# Shaping a small binder against a short-chain dehydrogenase

Our target was a bacterial short-chain dehydrogenase.

Target sequence: MRHGAPGATIYGACKGAIDCFTRGLAHELAPAIRVNAVSPGVINTPFHKKITTLEKMKSFKESTPLKQIGEAIHIAKTIEFLINNDFITGETIDVNGGLFMR

Starting binder sequence: MSEEEKEDRLNQFRDQIFIVIADERRKDRPHPALNASDSEDIKDALKKLGLFEDDDDGDFDKIIEFVAKRVKEFFDELEEELLERQ

Structure prediction before any mutation:
């Protein structure tokens, strides 16, 4: 188990567990049903617009390699891609601007 | 890290993950993404892409319910394991 800043270990463990769950469910339901997952980063939604400080949002933006906050459409397009590509199952797609990499 | 803090982080992670289901037996209709959280703006974006339709919802609803139950069980088990590993 990798150790890092506080909170990073829990996030990494949950991430790995989701990957395993997604693959297991995809195996169980194949070939009739494909199962994939989308793991978003910081997304500009009405929920996140209630963030306590603009400084935190700027910090997330600056800490991502792509230097931007995601939008709902970034997630929706990824979902559309997964629905429409019938040779993909058991995959988890990170849509986070590079904020967290495997 | 307190158990309350672990639970809060798990809930935050759960609320962000989207499980995407595609039923290959019914390729002639779009399939909605199964969402483990309430995200109305992402649902709105999916509707604009034509991916969130309510036709023939009996069999598809059962698939969604099955997957949602498995997702809930998974997160319940994960929460128990994290709280027990102190």
């Amino acid at each position: 188990m990798r150790h890092g800043a506080p909170g990073a270990t829990i996030y990494g463990a949950c991430k790995g567990a989701i990957d395993c769950f997604t693959r297991g469910l995809a195996h169980e339901l194949a070939p009739a049903i494909r199962v994939n997952a989308v793991s978003p980063g910081v997304i500009n939604t009405p929920f996140h617009k209630k963030i306590t400080t603009l400084e935190k949002m700027k910090s997330f933006k600056e800490s991502t390699p792509l230097k931007q906050i995601g939008e709902a459409i970034h997630i929706a397009k990824t979902i559309e891609f997964l629905i429409n590509n019938d040779f993909i199952t058991g995959e988890t797609i990170d849509v986070n601007g590079g904020l967290f990499m495997r | 890290m307190s158990e309350e803090e672990k639970e809060d982080r798990l809930n935050q992670f759960r609320d962000q993950i989207f499980i995407v289901i595609a039923d290959e037996r019914r390729k002639d209709r779009p399939h909605p993404a199964l969402n483990a959280s309430d995200s109305e703006d992402i649902k709105d974006a999916l509707k604009k892409l034509g991916l969130f339709e309510d036709d023939d919802d009996g069999d598809f609803d059962k698939i969604i319910e099955f997957v949602a139950k498995r997702v809930k069980e998974f997160f319940d088990e994960l929460e128990e394991e994290l709280l027990e590993r102190q």

Every structure and outcome here is a computed prediction, and none was checked by experiment.

## 1. F18L, A22P and F75H

We began with F18L, A22P and F75H, and this variant scored far below the starting design. Originally, binder strand residues F18 and A22 made backbone hydrogen bonds to target V38 and R34, while F75, on the third helix, touched target I18. The variant could not be placed reliably on the target. Proline has no backbone NH to donate, so it may have disrupted the strand pairing, but any of the swaps could have contributed. We kept the starting design.

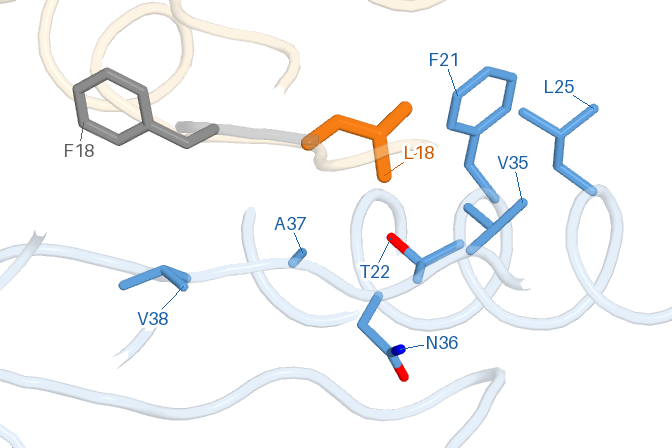
F18L near target V35, N36, A37 and V38, with the old side chain in gray, the new one in orange and target residues in blue. Each close-up shows one of several predicted models, with close polar atoms joined by dashes; the text goes by what most predictions agree on, which may be fewer bonds.

## 2. V71L

Next came V71L, on the binder's third helix, and it was predicted to bind more tightly than the start. Both valine and leucine rested against target F21. Leucine reaches one carbon farther and suits helices better, which may have improved the fit against that ring. Elsewhere, binder H31 gained a contact with target I83, and binder L78 lost one with target C14. This became the best design so far.

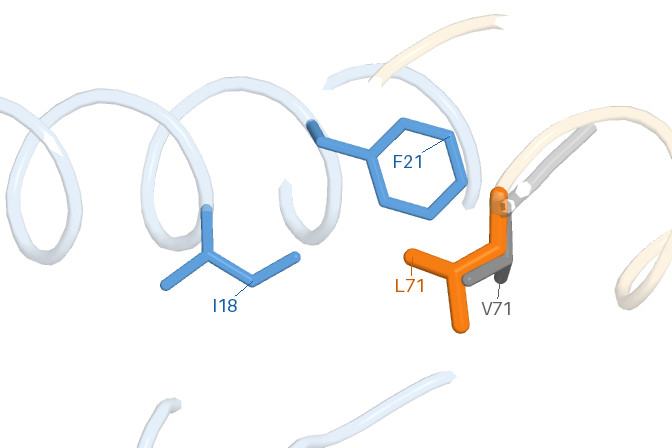
V71L beside target I18 and F21.

## 3. A33I

A33I, on the binder's second strand, scored about level with the best design so far. Alanine already touched target I79, and the larger isoleucine found no additional partner. Binder L10 picked up target I10, while binder K27 lost its salt bridge to target D86. The extra bulk seemed merely tolerated, and we left it behind.

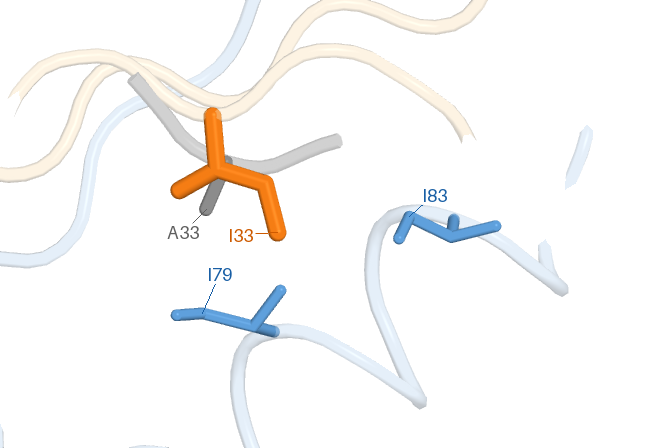
A33I beside target I79 and I83.

## 4. F74Y

F74Y, on the third helix, underperformed the best design so far in silico. Tyrosine kept phenylalanine's contacts with target A17 and F21, and even added a hydrogen bond to the backbone of A17. So why the drop? Perhaps placing a hydroxyl in this greasy patch cost more than the bond repaid. The swap was discarded.

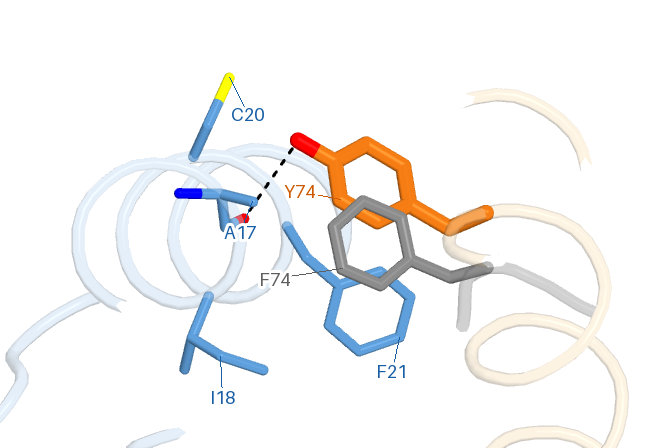
F74Y among target A17, I18, C20 and F21.

## 5. Q16N, I17V and E24L

Together, Q16N, I17V and E24L were expected to hurt binding badly. Position 16, on the binder's first helix, only grazed the target either way. In the loop after it, I17 had nestled against target I18 and S39, which the shorter valine hardly reached. In another loop, L24 kept the backbone bond to target A32 but lost glutamate's packing and its salt bridge with target R34. Losing hold in both loops plausibly explained the fall, and we kept none of these swaps.

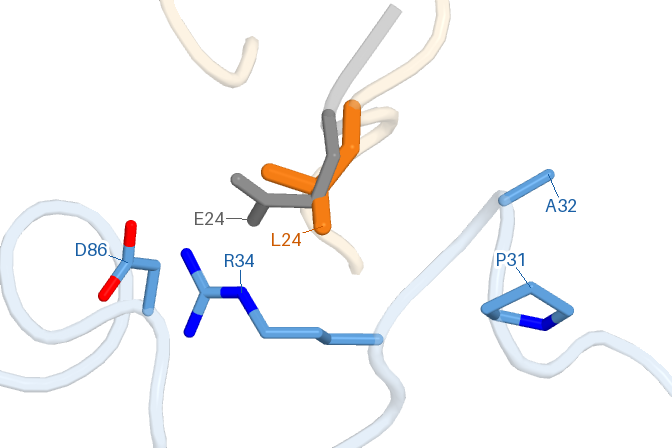
E24L near target P31, A32, R34 and D86.

## 6. R9E, A22S and F74L

The variant with R9E, A22S and F74L outperformed the best design so far in silico. On the first helix, R9 had lacked a stable partner, whereas glutamate touched target I10 and hydrogen-bonded to the backbone of target Y11. S22 preserved the strand's pairing with target R34. L74 still met target A17 and F21, and binder L78 regained target C14. The new hydrogen bond was a tempting explanation, but no swap was tested alone. All three were carried forward.

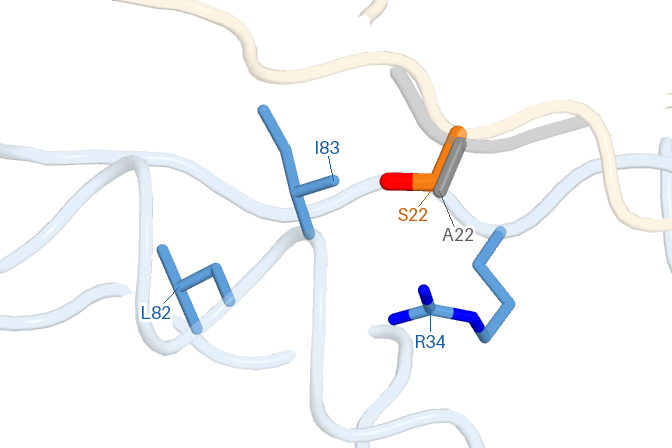
A22S near target R34, L82 and I83.

## 7. Q16F, I21V and E24M

With Q16F, I21V and E24M, predicted binding stayed about where it was. Binder position 16 traded a hydrogen bond to target H48 for packing against target F47 and H48. Strand position 21 remained marginal to the interface. M24 gave up the salt bridge but, unlike leucine earlier, still lay against target R34. Gains and losses may have canceled, and the best design so far stood.

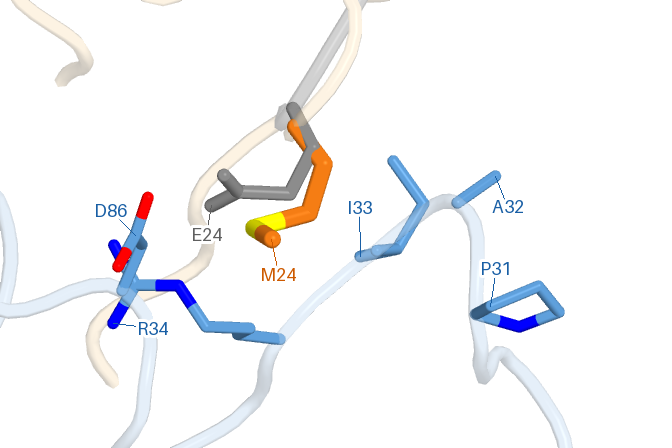
E24M near target A32, I33, R34 and D86.

## 8. L34V

L34V, on the binder's second strand, scored much the same as the best design so far. Neither side chain had a lasting contact with the target, consistent with so little changing. We kept leucine.

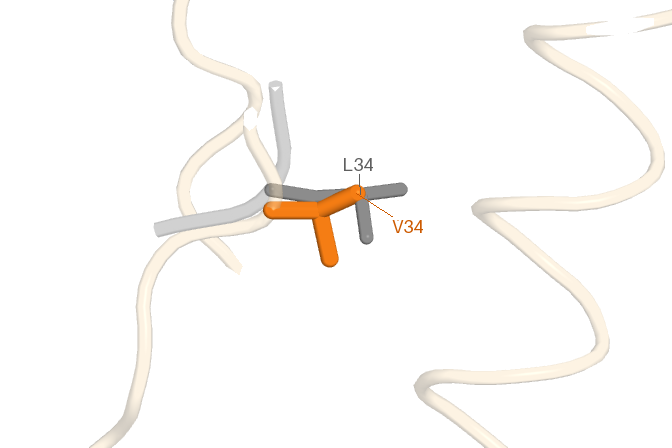
L34V, with no target residue close enough to be drawn.

## 9. V20S, L74W and F75W

The combination V20S, L74W and F75W was expected to be a much weaker binder than the best design so far. On the first strand, V20 had packed against target I79 and L82. Serine kept the backbone bond to target N36 but lost both hydrophobic partners. On the third helix, W74 added target I18, while W75 lost it. Binder F18, L78 and L82 each shed a contact too. A polar residue in a greasy site and two bulky rings may have loosened the whole fit, and we discarded the variant.

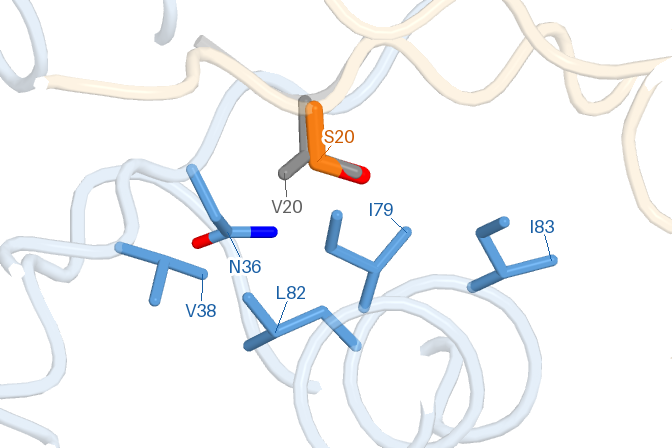
V20S among target N36, V38, I79, L82 and I83.

## 10. E24D, L46M and L51M

E24D, L46M and L51M were expected neither to help nor to hurt overall. Aspartate retained the salt bridge with target R34. M46, on the second helix, covered target A76 and I79 as leucine had, and M51, in the following loop, added target I79 to its contact with target E80. Similar chemistry apparently did a similar job, so nothing was carried forward.

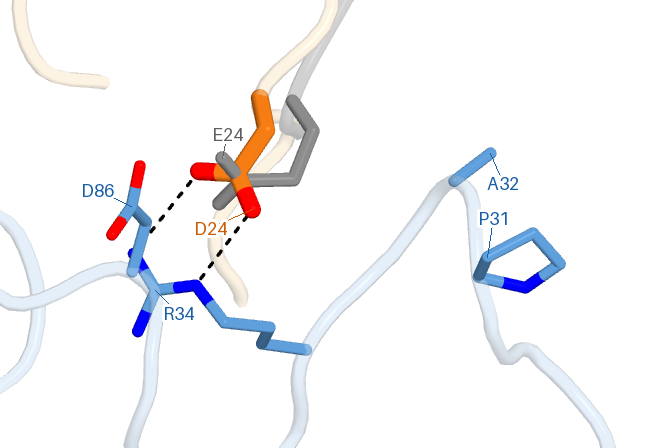
E24D near target P31, A32, R34 and D86.

## 11. F13W, V20T and L49F

A variant carrying F13W, V20T and L49F scored below the best design so far. On the first helix, W13 met the same target residues as phenylalanine: Y11, C14, K15 and I18. T20 added a hydrogen bond to the backbone of target N36 but lost target L82. On the second helix, F49 gave up leucine's hold on target A76 and K77. The lost packing probably outweighed the gains, and we set these swaps aside.

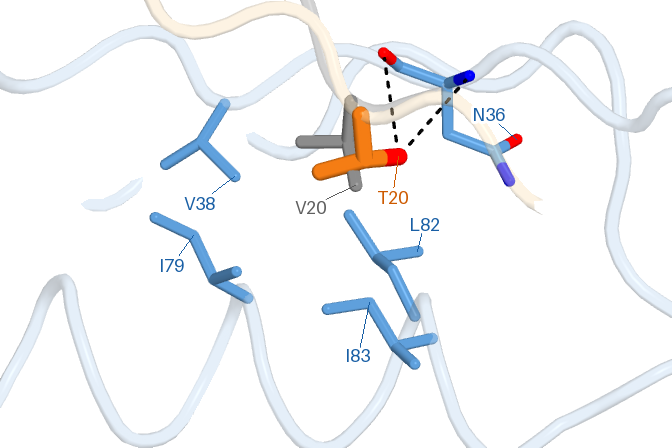
V20T among target N36, V38, I79, L82 and I83.

## 12. E24N, P32A and A33I

E24N, P32A and A33I together were predicted to bind more tightly than the best design so far. N24 replaced the salt bridge to target R34 with a hydrogen bond, and removed a negative charge near target D86. Binder R29 took over from K27 as the salt-bridge partner of D86, and binder F60 reached target I33. Binder position 32 stayed off the target, while position 33 kept target I79.

Remember that A33I alone had made little difference on an earlier design. Relieving charge repulsion may have helped here, as might removing the proline, but we could not separate them. We carried all three forward.

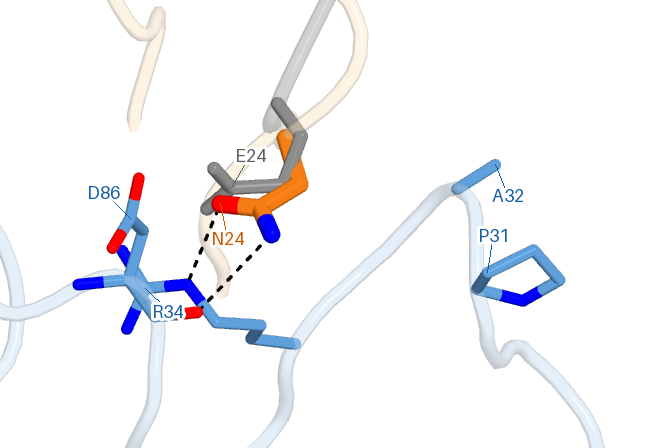
E24N near target P31, A32, R34 and D86.

## 13. Q12E, R29K and L34V

The swaps Q12E, R29K and L34V were expected to hurt binding. Position 12, on the first helix, only brushed the target before and after, and position 34 stayed clear of it. In the loop, K29 kept the salt bridge with target D86 but lost arginine's packing there, and binder F66 lost target E28. Arginine's broader tip may have fitted better, though it was not tested separately. The best design so far stayed.

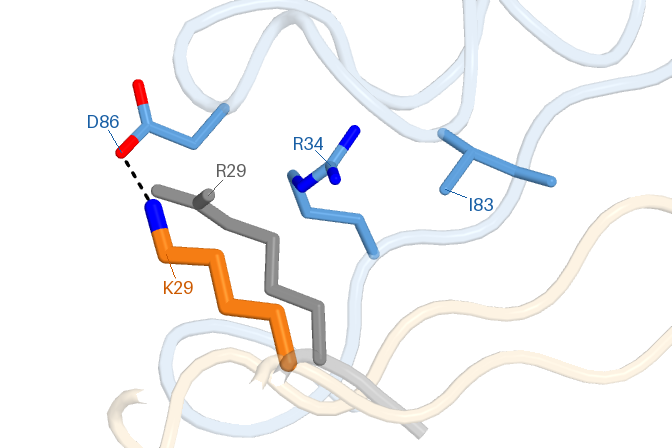
R29K near target R34, I83 and D86.

## 14. L46K

L46K, on the binder's second helix, was predicted to bind more weakly than the best design so far. Leucine had covered target A76 and I79, whereas lysine kept only A76, and binder L49 lost target E80. Methionine had preserved both of leucine's contacts, so the likely problem was a charge on a hydrophobic surface. Leucine stayed.

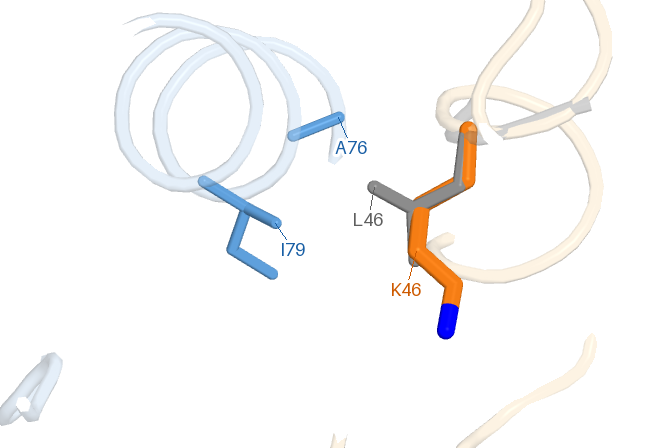
L46K beside target A76 and I79.

## 15. L34V

L34V returned on its own, and this time it scored below the best design so far. Again, neither residue held on to the target, so the contacts offered no explanation. Its binder neighbors at 32 and 33 had changed since the earlier solo test, which might have mattered. We dropped the swap.

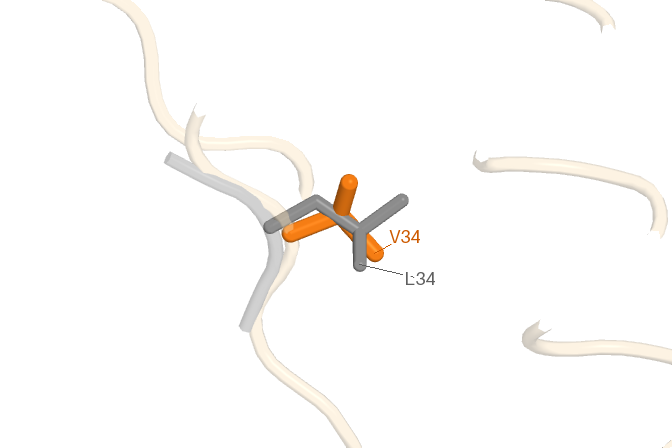
L34V, with no target residue near enough to appear.

## 16. Q16L, N24E and H31A

Q16L, N24E and H31A gave a variant that underperformed the best design so far in silico. Binder position 16 moved from target P40 to F47 and H48, and A31, on the second strand, still touched target I83. E24 restored the salt bridge with target R34, but also the like charge beside target D86. That fitted the repulsion idea without proving it, and we kept none of the swaps.

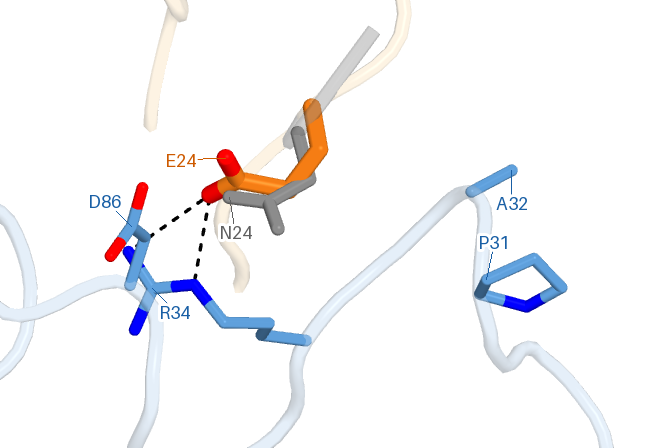
N24E near target P31, A32, R34 and D86.

## 17. L34V, N35I and S37E

With L34V, N35I and S37E, we had a variant expected to be a weaker binder than the best design so far. None of these positions, on the second strand and the loop beyond, engaged the target steadily before or after. Contacts did not explain the result, though L34V alone had already scored lower on this design. The variant was discarded.

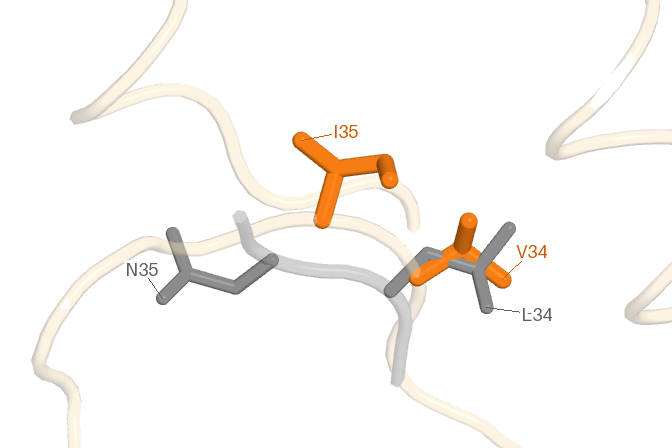
L34V and N35I, with no target residue close enough to be drawn.

## What the predictions favored

The overall best was variant 12, which carried R9E, A22S, E24N, P32A, A33I, V71L and F74L. It scored far above the start, with a confidently modelled interface.

Final binder sequence: MSEEEKEDELNQFRDQIFIVISDNRRKDRPHAILNASDSEDIKDALKKLGLFEDDDDGDFDKIIEFVAKRLKELFDELEEELLERQ

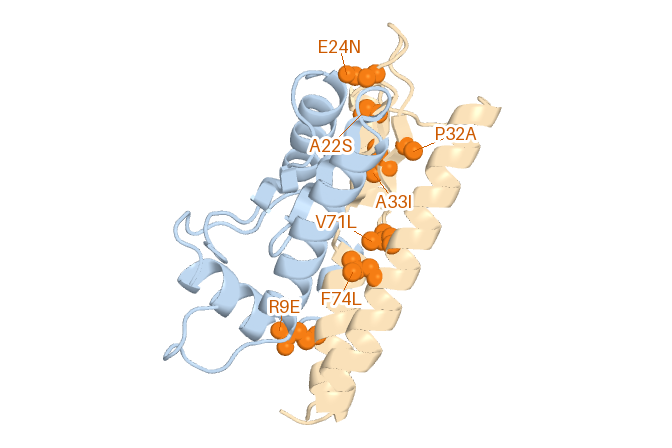
The whole final complex, with the target in pale blue, the binder in pale orange and side chains that differ from the start as orange spheres.

So what did this target want? The predictions favored a binder strand paired backbone to backbone with the target's own, with binder positions 18, 20, 22 and 24 meeting target V38, N36, R34 and A32.

On one side, they favored hydrophobic binder residues F18, V20, L46 and L49 against the target helix bearing A76, I79 and L82. On the other, they favored binder F13 against target C14 and I18, with leucines at 71 and 74 against target F21. At the edges, the best design placed binder E9 by the backbone of target Y11, neutral N24 by target R34, and positive R29 by target D86, though these arrived alongside other changes.

The predictions argued against lysine at binder position 46, tyrosine at 74 and, in the final design, valine at 34. More tentatively, they disfavored proline at 22, polar residues at 20, a shorter side chain at 17 and bulkier rings at 49, 74 and 75. Above all, they favored keeping the hydrophobic packing intact, even when a swap offered an extra hydrogen bond.